# A nanobody against a bacterial transposase

The surface covered by this nanobody lay in the N-terminal half of a bacterial transposase sequence, possibly one domain of the protein. It comprised two helices and their flanking loops, with hydrophobic side chains set among acidic and basic ones. Nothing was measured in a binding experiment; all structures and outcomes came from computational prediction.

Target: MKKSRTQRIRRKFTPEYRQKVVDLIRRGDRSVSAVCRDLDLTDSAVRRWVQQADEARGGDLVAAESEREELRRLRAENRVLREERDILVKAAAFV

Starting nanobody: QVQLQESGGGLVQAGGSLRLSCAASGNLSSLRSMGWYRQAPGKEREFVAAIGLGGTTLYADSVKGRFTISRDNAKNTVYLQMNSLKPEDTAVYYCASLRYGYWGQGTQVTVSS

The two are predicted to dock like this:
Amino acid sequence: MKKSRTQRIRRKFTPEYRQKVVDLIRRGDRSVSAVCRDLDLTDSAVRRWVQQADEARGGDLVAAESEREELRRLRAENRVLREERDILVKAAAFV
Amino acid sequence: QVQLQESGGGLVQAGGSLRLSCAASGNLSSLRSMGWYRQAPGKEREFVAAIGLGGTTLYADSVKGRFTISRDNAKNTVYLQMNSLKPEDTAVYYCASLRYGYWGQGTQVTVSS
Repeated sequence: MKKSRTQRIRRKFTPEYRQKVVDLIRRGDRSVSAVCRDLDLTDSAVRRWVQQADEARGGDLVAAESEREELRRLRAENRVLREERDILVKAAAFV
Repeated sequence: QVQLQESGGGLVQAGGSLRLSCAASGNLSSLRSMGWYRQAPGKEREFVAAIGLGGTTLYADSVKGRFTISRDNAKNTVYLQMNSLKPEDTAVYYCASLRYGYWGQGTQVTVSS
């Protein structure tokens, strides 16, 4: 029996809504308490959302930085290997 | 205990404007922060805009700069002015009381290209 359209009020705090609250807090123009009063949120919920966003952001930044480091390393190695190939080619031409 | 009724939806050409209204009735002590959400066919319901009792506004990135949420507390009404409408704005738009999860029945907005 499908009958869930009248409940699930807990989903009113969608991920993007939570993200926009976090963004407002991070701008620092207003205290957490003032934002909570205006938007009718609890201090604990907003602080939890900020913490969750910080943890997710830290994970994403670490992953992206690791990929950039690997790319730089591979490019540097490729340059060295190309230079070594070019030297060997030139050496072979004098034989 | 609280009833929310949306109006102002309809068919509009891309680049056009619509103004949605959300009238509230019933036990109004629950009407604090208010919001608009939308749901397109085959997609999840997504956040559009919210407004606090003190006037703080939040907007989804997809609508920022084009949509404006406002409220008239004397009339217990929340508005969504939608400008520069795009076909991807086509959806059923829902008004919500964000604290207690009251929802309206929705109003269809269709933007033709």

Numbering ran sequentially along each chain, without an antibody scheme. Each candidate carried swaps in the binder and was compared with the baseline, the best design up to that point.

1. L58F/G101E altered a CDR2 leucine that rested on target Y17, K20 and L24, and a CDR3 glycine that grazed target I9 and K12. The pair was predicted to diminish binding sharply, and no reliable pose emerged. A rigid ring may have fitted the leucine's site poorly, but the glutamate could also have been responsible.

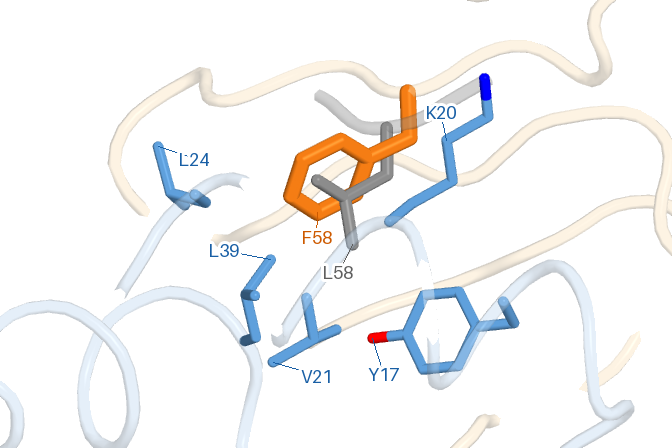
L58F beside target Y17, K20, V21, L24 and L39, with the old side chain gray, the new one orange and target residues blue. In every panel, a dashed line is a polar contact in that particular model; the text goes by what most predictions agree on, which may be fewer bonds.

2. S33R/G54F replaced a CDR1 serine that hydrogen-bonded to the backbone of target L39, and a CDR2 glycine whose backbone bonded to target D38. Predicted binding fell steeply, with no dependable model of the complex. Both swaps added bulk at close polar contacts, which suggested crowding.

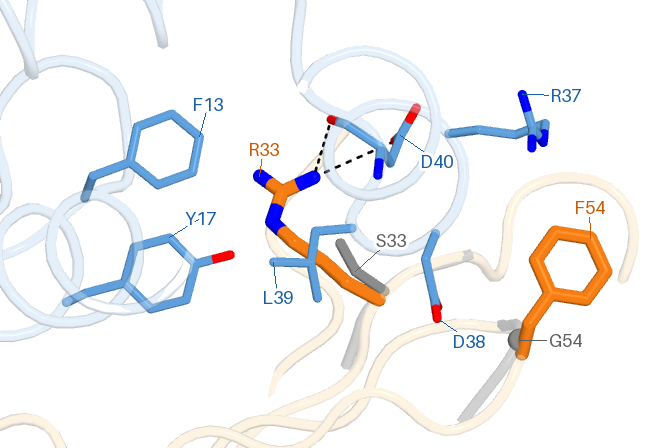
S33R/G54F with target Y17, R37, D38, L39 and D40.

3. L53R/G54E changed neighboring CDR2 residues that held target D38 through their backbones. This candidate was predicted to boost binding and became the baseline. The backbone bonds survived, while R53 added a hydrogen bond to the backbone of target R37 and E54 formed a salt bridge with target R30. Binder S33 also gained bonds to target D40, although binder R99 lost its salt bridge there. The new polar links probably outweighed that loss and the proximity of E54 to the like-charged target D38.

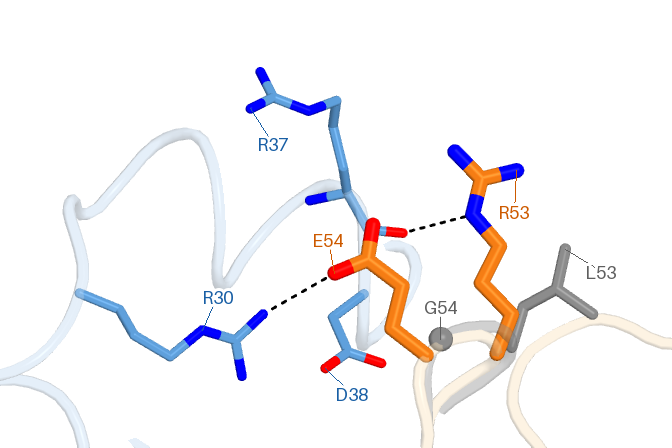
L53R/G54E with target R30, R37 and D38.

4. R32G/G55F removed a CDR1 arginine that formed a salt bridge with target D40 and enlarged a CDR2 glycine that skimmed target D38. Together the swaps were predicted to boost binding, and both were carried forward. Neither new residue made much contact, and binder S33 lost some hydrogen bonds, but binder R99 recovered its salt bridge with target D40. Less competition among arginines for that carboxylate may have helped, though the contacts did not fully explain the gain.

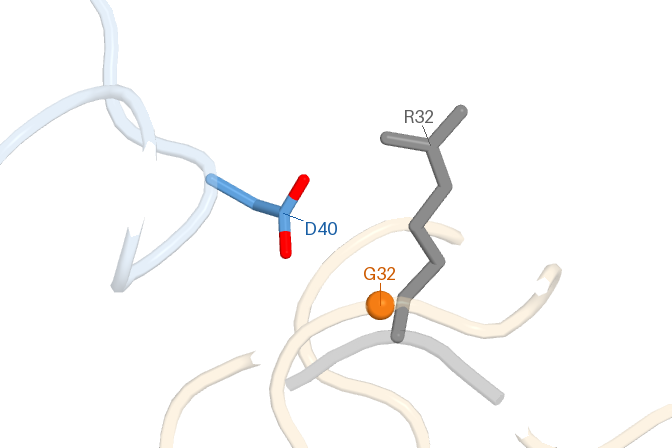
R32G near target D40, with the earlier binder superimposed on the candidate's pose.

5. G52R/R53Y involved a CDR2 glycine lying lightly against target D38 and L39, and the arginine that by then bonded to target R37, D38 and D40. A large drop in binding was predicted, and the binder could not be placed with confidence. Tyrosine could not reproduce the salt bridge to target D40, and arginine may have lacked room at binder position 52.

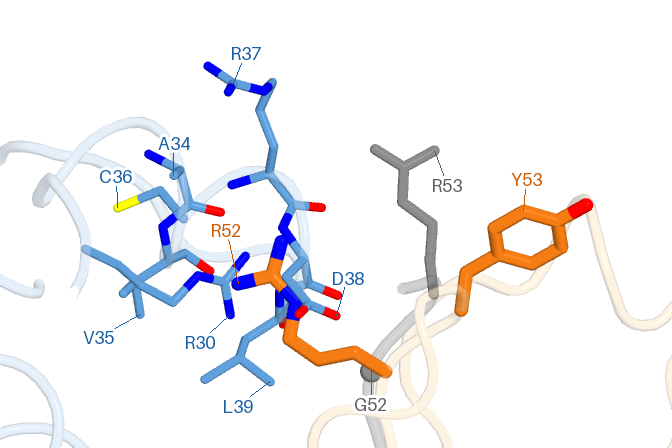
G52R/R53Y overlaid on the baseline's pose, near target R30, V35, R37, D38 and L39.

6. S33T/G101Q added a methyl group to the serine lying against target L39 and D40, and a side chain to the glycine near target Q7, R8, I9 and K12. Predicted binding was essentially unchanged, so the baseline stayed. T33 gained hydrogen bonds to target L39 and D40, and Q101 touched target R11, but binder Y37 and L98 lost their bonds to target K12. Gains and losses apparently canceled.

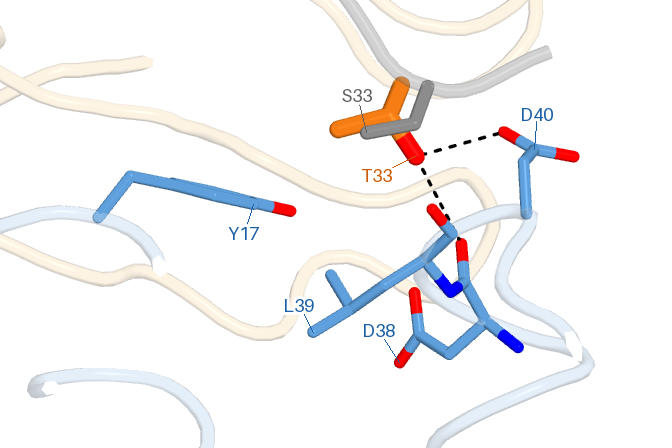
S33T with target Y17, D38, L39 and D40.

7. T56K/L58Y exchanged a CDR2 threonine that hydrogen-bonded to target R30 and D38, along with the leucine on target Y17, K20 and L24. The combination was predicted to diminish binding greatly and gave no trustworthy pose. Lysine may have put positive charge too near target R30, while tyrosine brought a large, polar-tipped ring to a mostly hydrophobic patch.

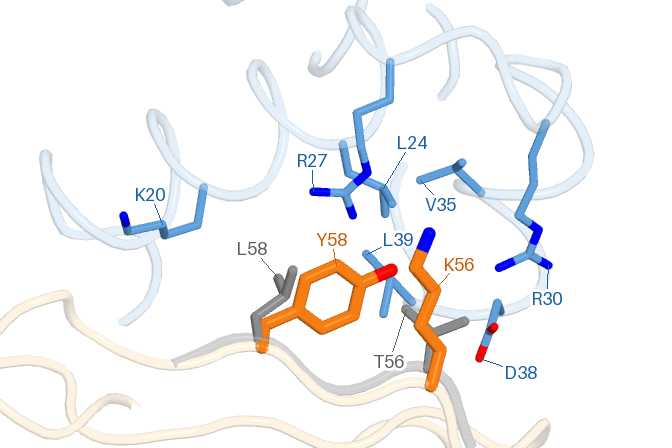
T56K/L58Y overlaid on the baseline's pose, near target K20, L24, R30, D38 and L39.

8. S33T/G52R revisited the serine against target L39 and D40 and the glycine near target D38 and L39. Binding was predicted to be much weaker, and no convincing complex formed. Since T33 had been tolerated in candidate 6, suspicion fell on R52, shared with candidate 5. The glycine probably let CDR2 approach the target more closely than an arginine could.

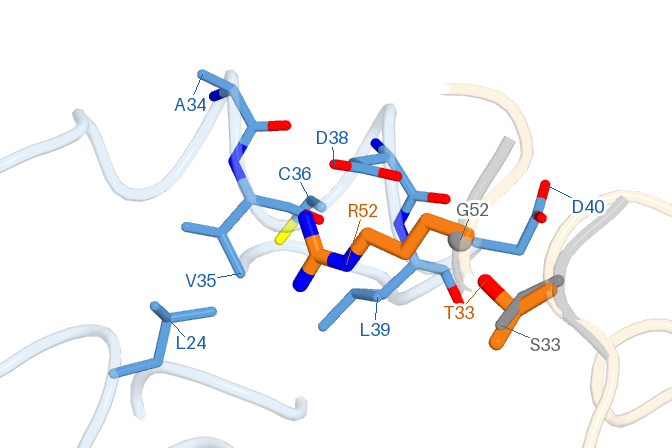
S33T/G52R overlaid on the baseline's pose, near target V35, D38, L39 and D40.

9. G32K/E54H replaced the glycine at the edge of target D40 and the glutamate paired with target R30. These swaps were predicted to diminish binding severely. H54 kept the backbone bond to target D38 but lacked the salt bridge, and K32 settled against target D40 while binder R99 lost its ionic link there. Losing both charge pairs was the likely cost.

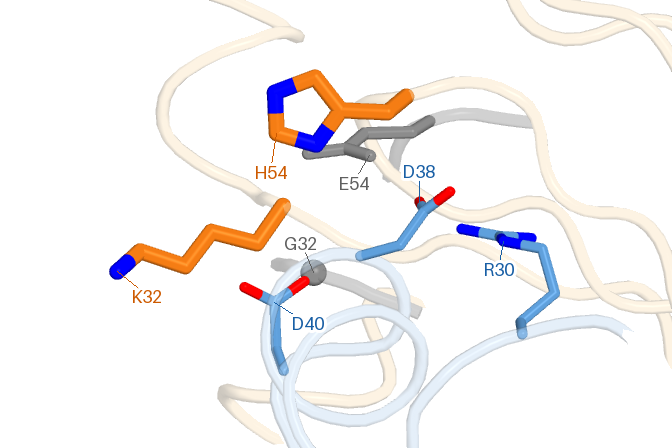
G32K/E54H with target R30, D38 and D40.

10. Y59L/R99N altered a CDR2 tyrosine that only brushed target K20 and the CDR3 arginine paired with target D40. The candidate was predicted to diminish binding. L59 remained peripheral, N99 offered a hydrogen bond to the backbone of target D40, and binder R53 lost its bond to target R37. A neutral amide seemed a poor substitute for a positive charge beside the aspartate.

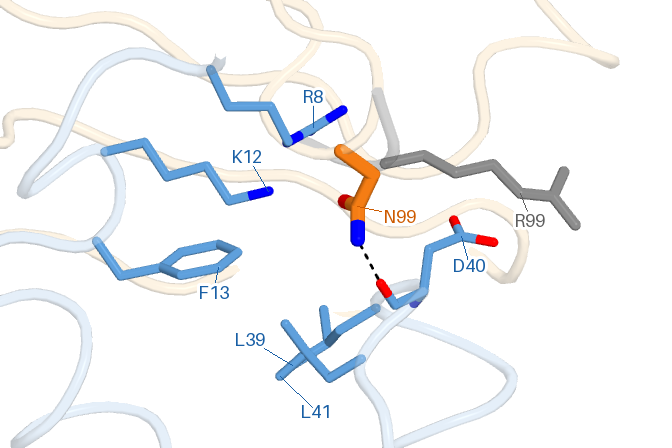
R99N with target K12, F13, L39, D40 and L41.

11. S33Y/Y100R changed the serine against target L39 and D40 and a CDR3 tyrosine in marginal contact with target K12. The prediction was for far weaker binding, without a credible pose. The ring may have overfilled the serine's space, or the arginine may have been repelled by the target's basic N-terminal loop.

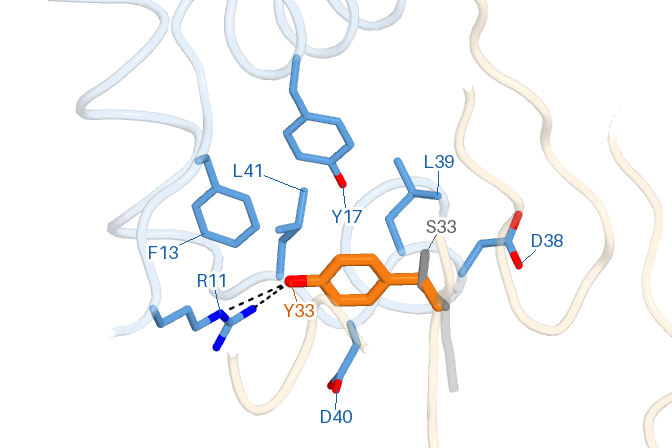
S33Y with target F13, Y17, D38, L39 and D40.

12. E54L/L58I replaced the glutamate paired with target R30 and the leucine on target Y17, K20 and L24. Modelled binding diminished. L54 retained the backbone bond to target D38 but could form no salt bridge, while I58 touched target K20 and V21 and no longer packed against Y17 or L24. Either loss could have mattered; branching nearer the backbone evidently changed the reach of a side chain of equal size.

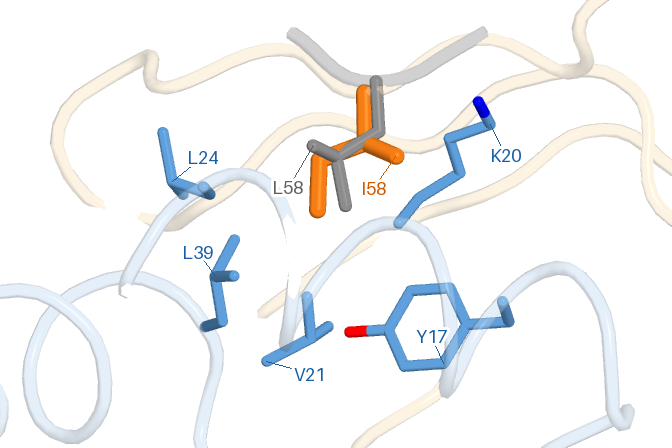
L58I with target Y17, K20, V21, L24 and L39.

13. S33L/Y102Q altered the serine against target L39 and D40 and a CDR3 tyrosine that scarcely reached target Q7. A steep decline in binding was predicted, and the pose was uncertain. Like arginine and tyrosine before it, leucine may have been too large for binder position 33, although each had come with a second swap.

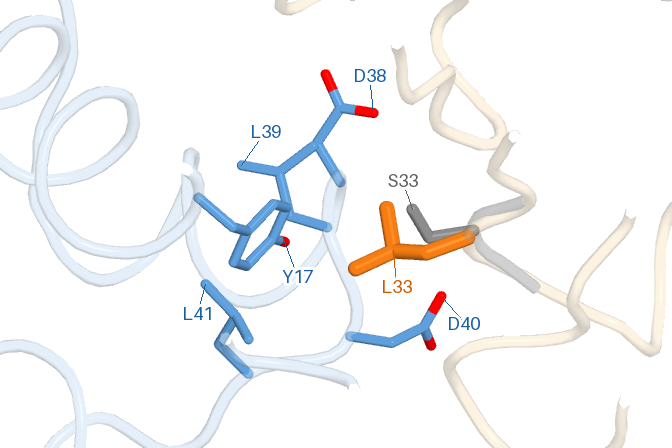
S33L overlaid on the baseline's pose, near target Y17, D38, L39 and D40.

14. L58F/Y100F substituted phenylalanine for the leucine on target Y17, K20 and L24 and for the tyrosine near target K12. The pair was predicted to diminish binding sharply. Yet F58 kept the leucine's partners and added target L39, F100 stayed marginal, and binder F47 and W103 gained contacts with target T14 and Q7, respectively. The contacts did not explain the decline.

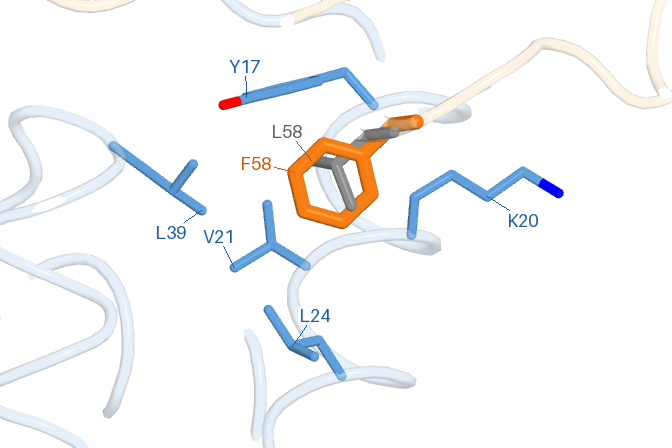
L58F with target Y17, K20, V21, L24 and L39.

15. L58M/R99G replaced the leucine on target Y17, K20 and L24 and the arginine paired with target D40. Predicted binding dropped heavily, leaving no reliable pose. Glycine could supply no salt bridge, and flexible methionine may have fitted less snugly than leucine.

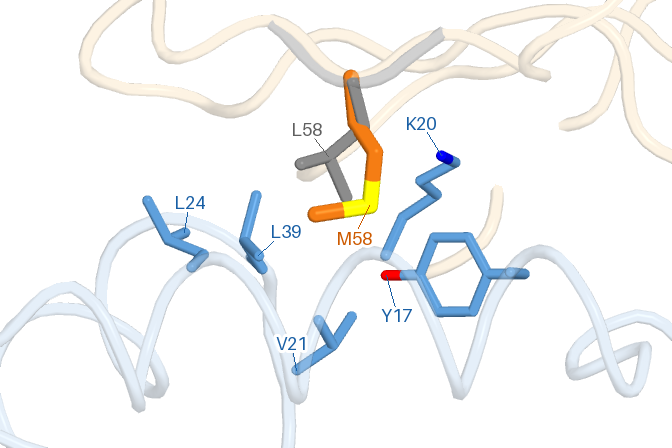
L58M overlaid on the baseline's pose, near target Y17, K20, V21, L24 and L39.

16. G32S/L58H changed the glycine beside target D40 and the leucine on target Y17, K20 and L24. This candidate was predicted to diminish binding greatly, and its placement was unresolved. A polar imidazole probably suited the hydrophobic patch poorly, though an effect of the serine could not be excluded.

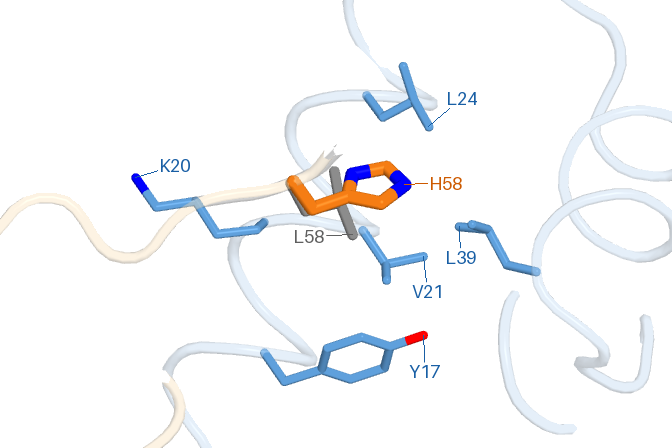
L58H overlaid on the baseline's pose, near target Y17, K20, V21, L24 and L39.

The best design overall was candidate 4, carrying R32G/L53R/G54E/G55F. It was predicted to bind far better than the starting nanobody, with moderate confidence in the modelled interface.

Final nanobody: QVQLQESGGGLVQAGGSLRLSCAASGNLSSLGSMGWYRQAPGKEREFVAAIGREFTTLYADSVKGRFTISRDNAKNTVYLQMNSLKPEDTAVYYCASLRYGYWGQGTQVTVSS

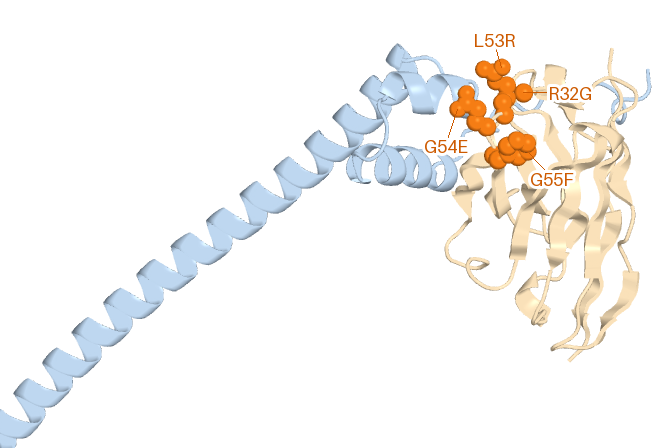
The final complex, with the target pale blue, the binder pale orange and side chains that differ from the start as orange spheres.

The predictions favored a binder that combined nonpolar packing with well-placed charges. Binder F47, A50, L58 and L98 covered target Y17, with L58 also reaching target K20 and L24. Binder Y37, L98 and W103 held the target's N-terminal loop at K12 and I9, and binder D61 paired with target K20. On the polar side, the preferred arrangement had arginines at binder positions 53 and 99 facing target D40, glutamate at 54 facing target R30, and threonine at 56 bonding to target R30 and D38. The backbone of binder residues 53 and 54 held target D38.

Because swaps always came in pairs, preferences at single positions remained inferences. The predictions favored keeping leucine at binder position 58, serine or threonine at 33, and glycine at 32 and 52. They argued against bulk at 33 or 52, rings at 58, lysine at 56, and removing the charges at 53, 54 or 99.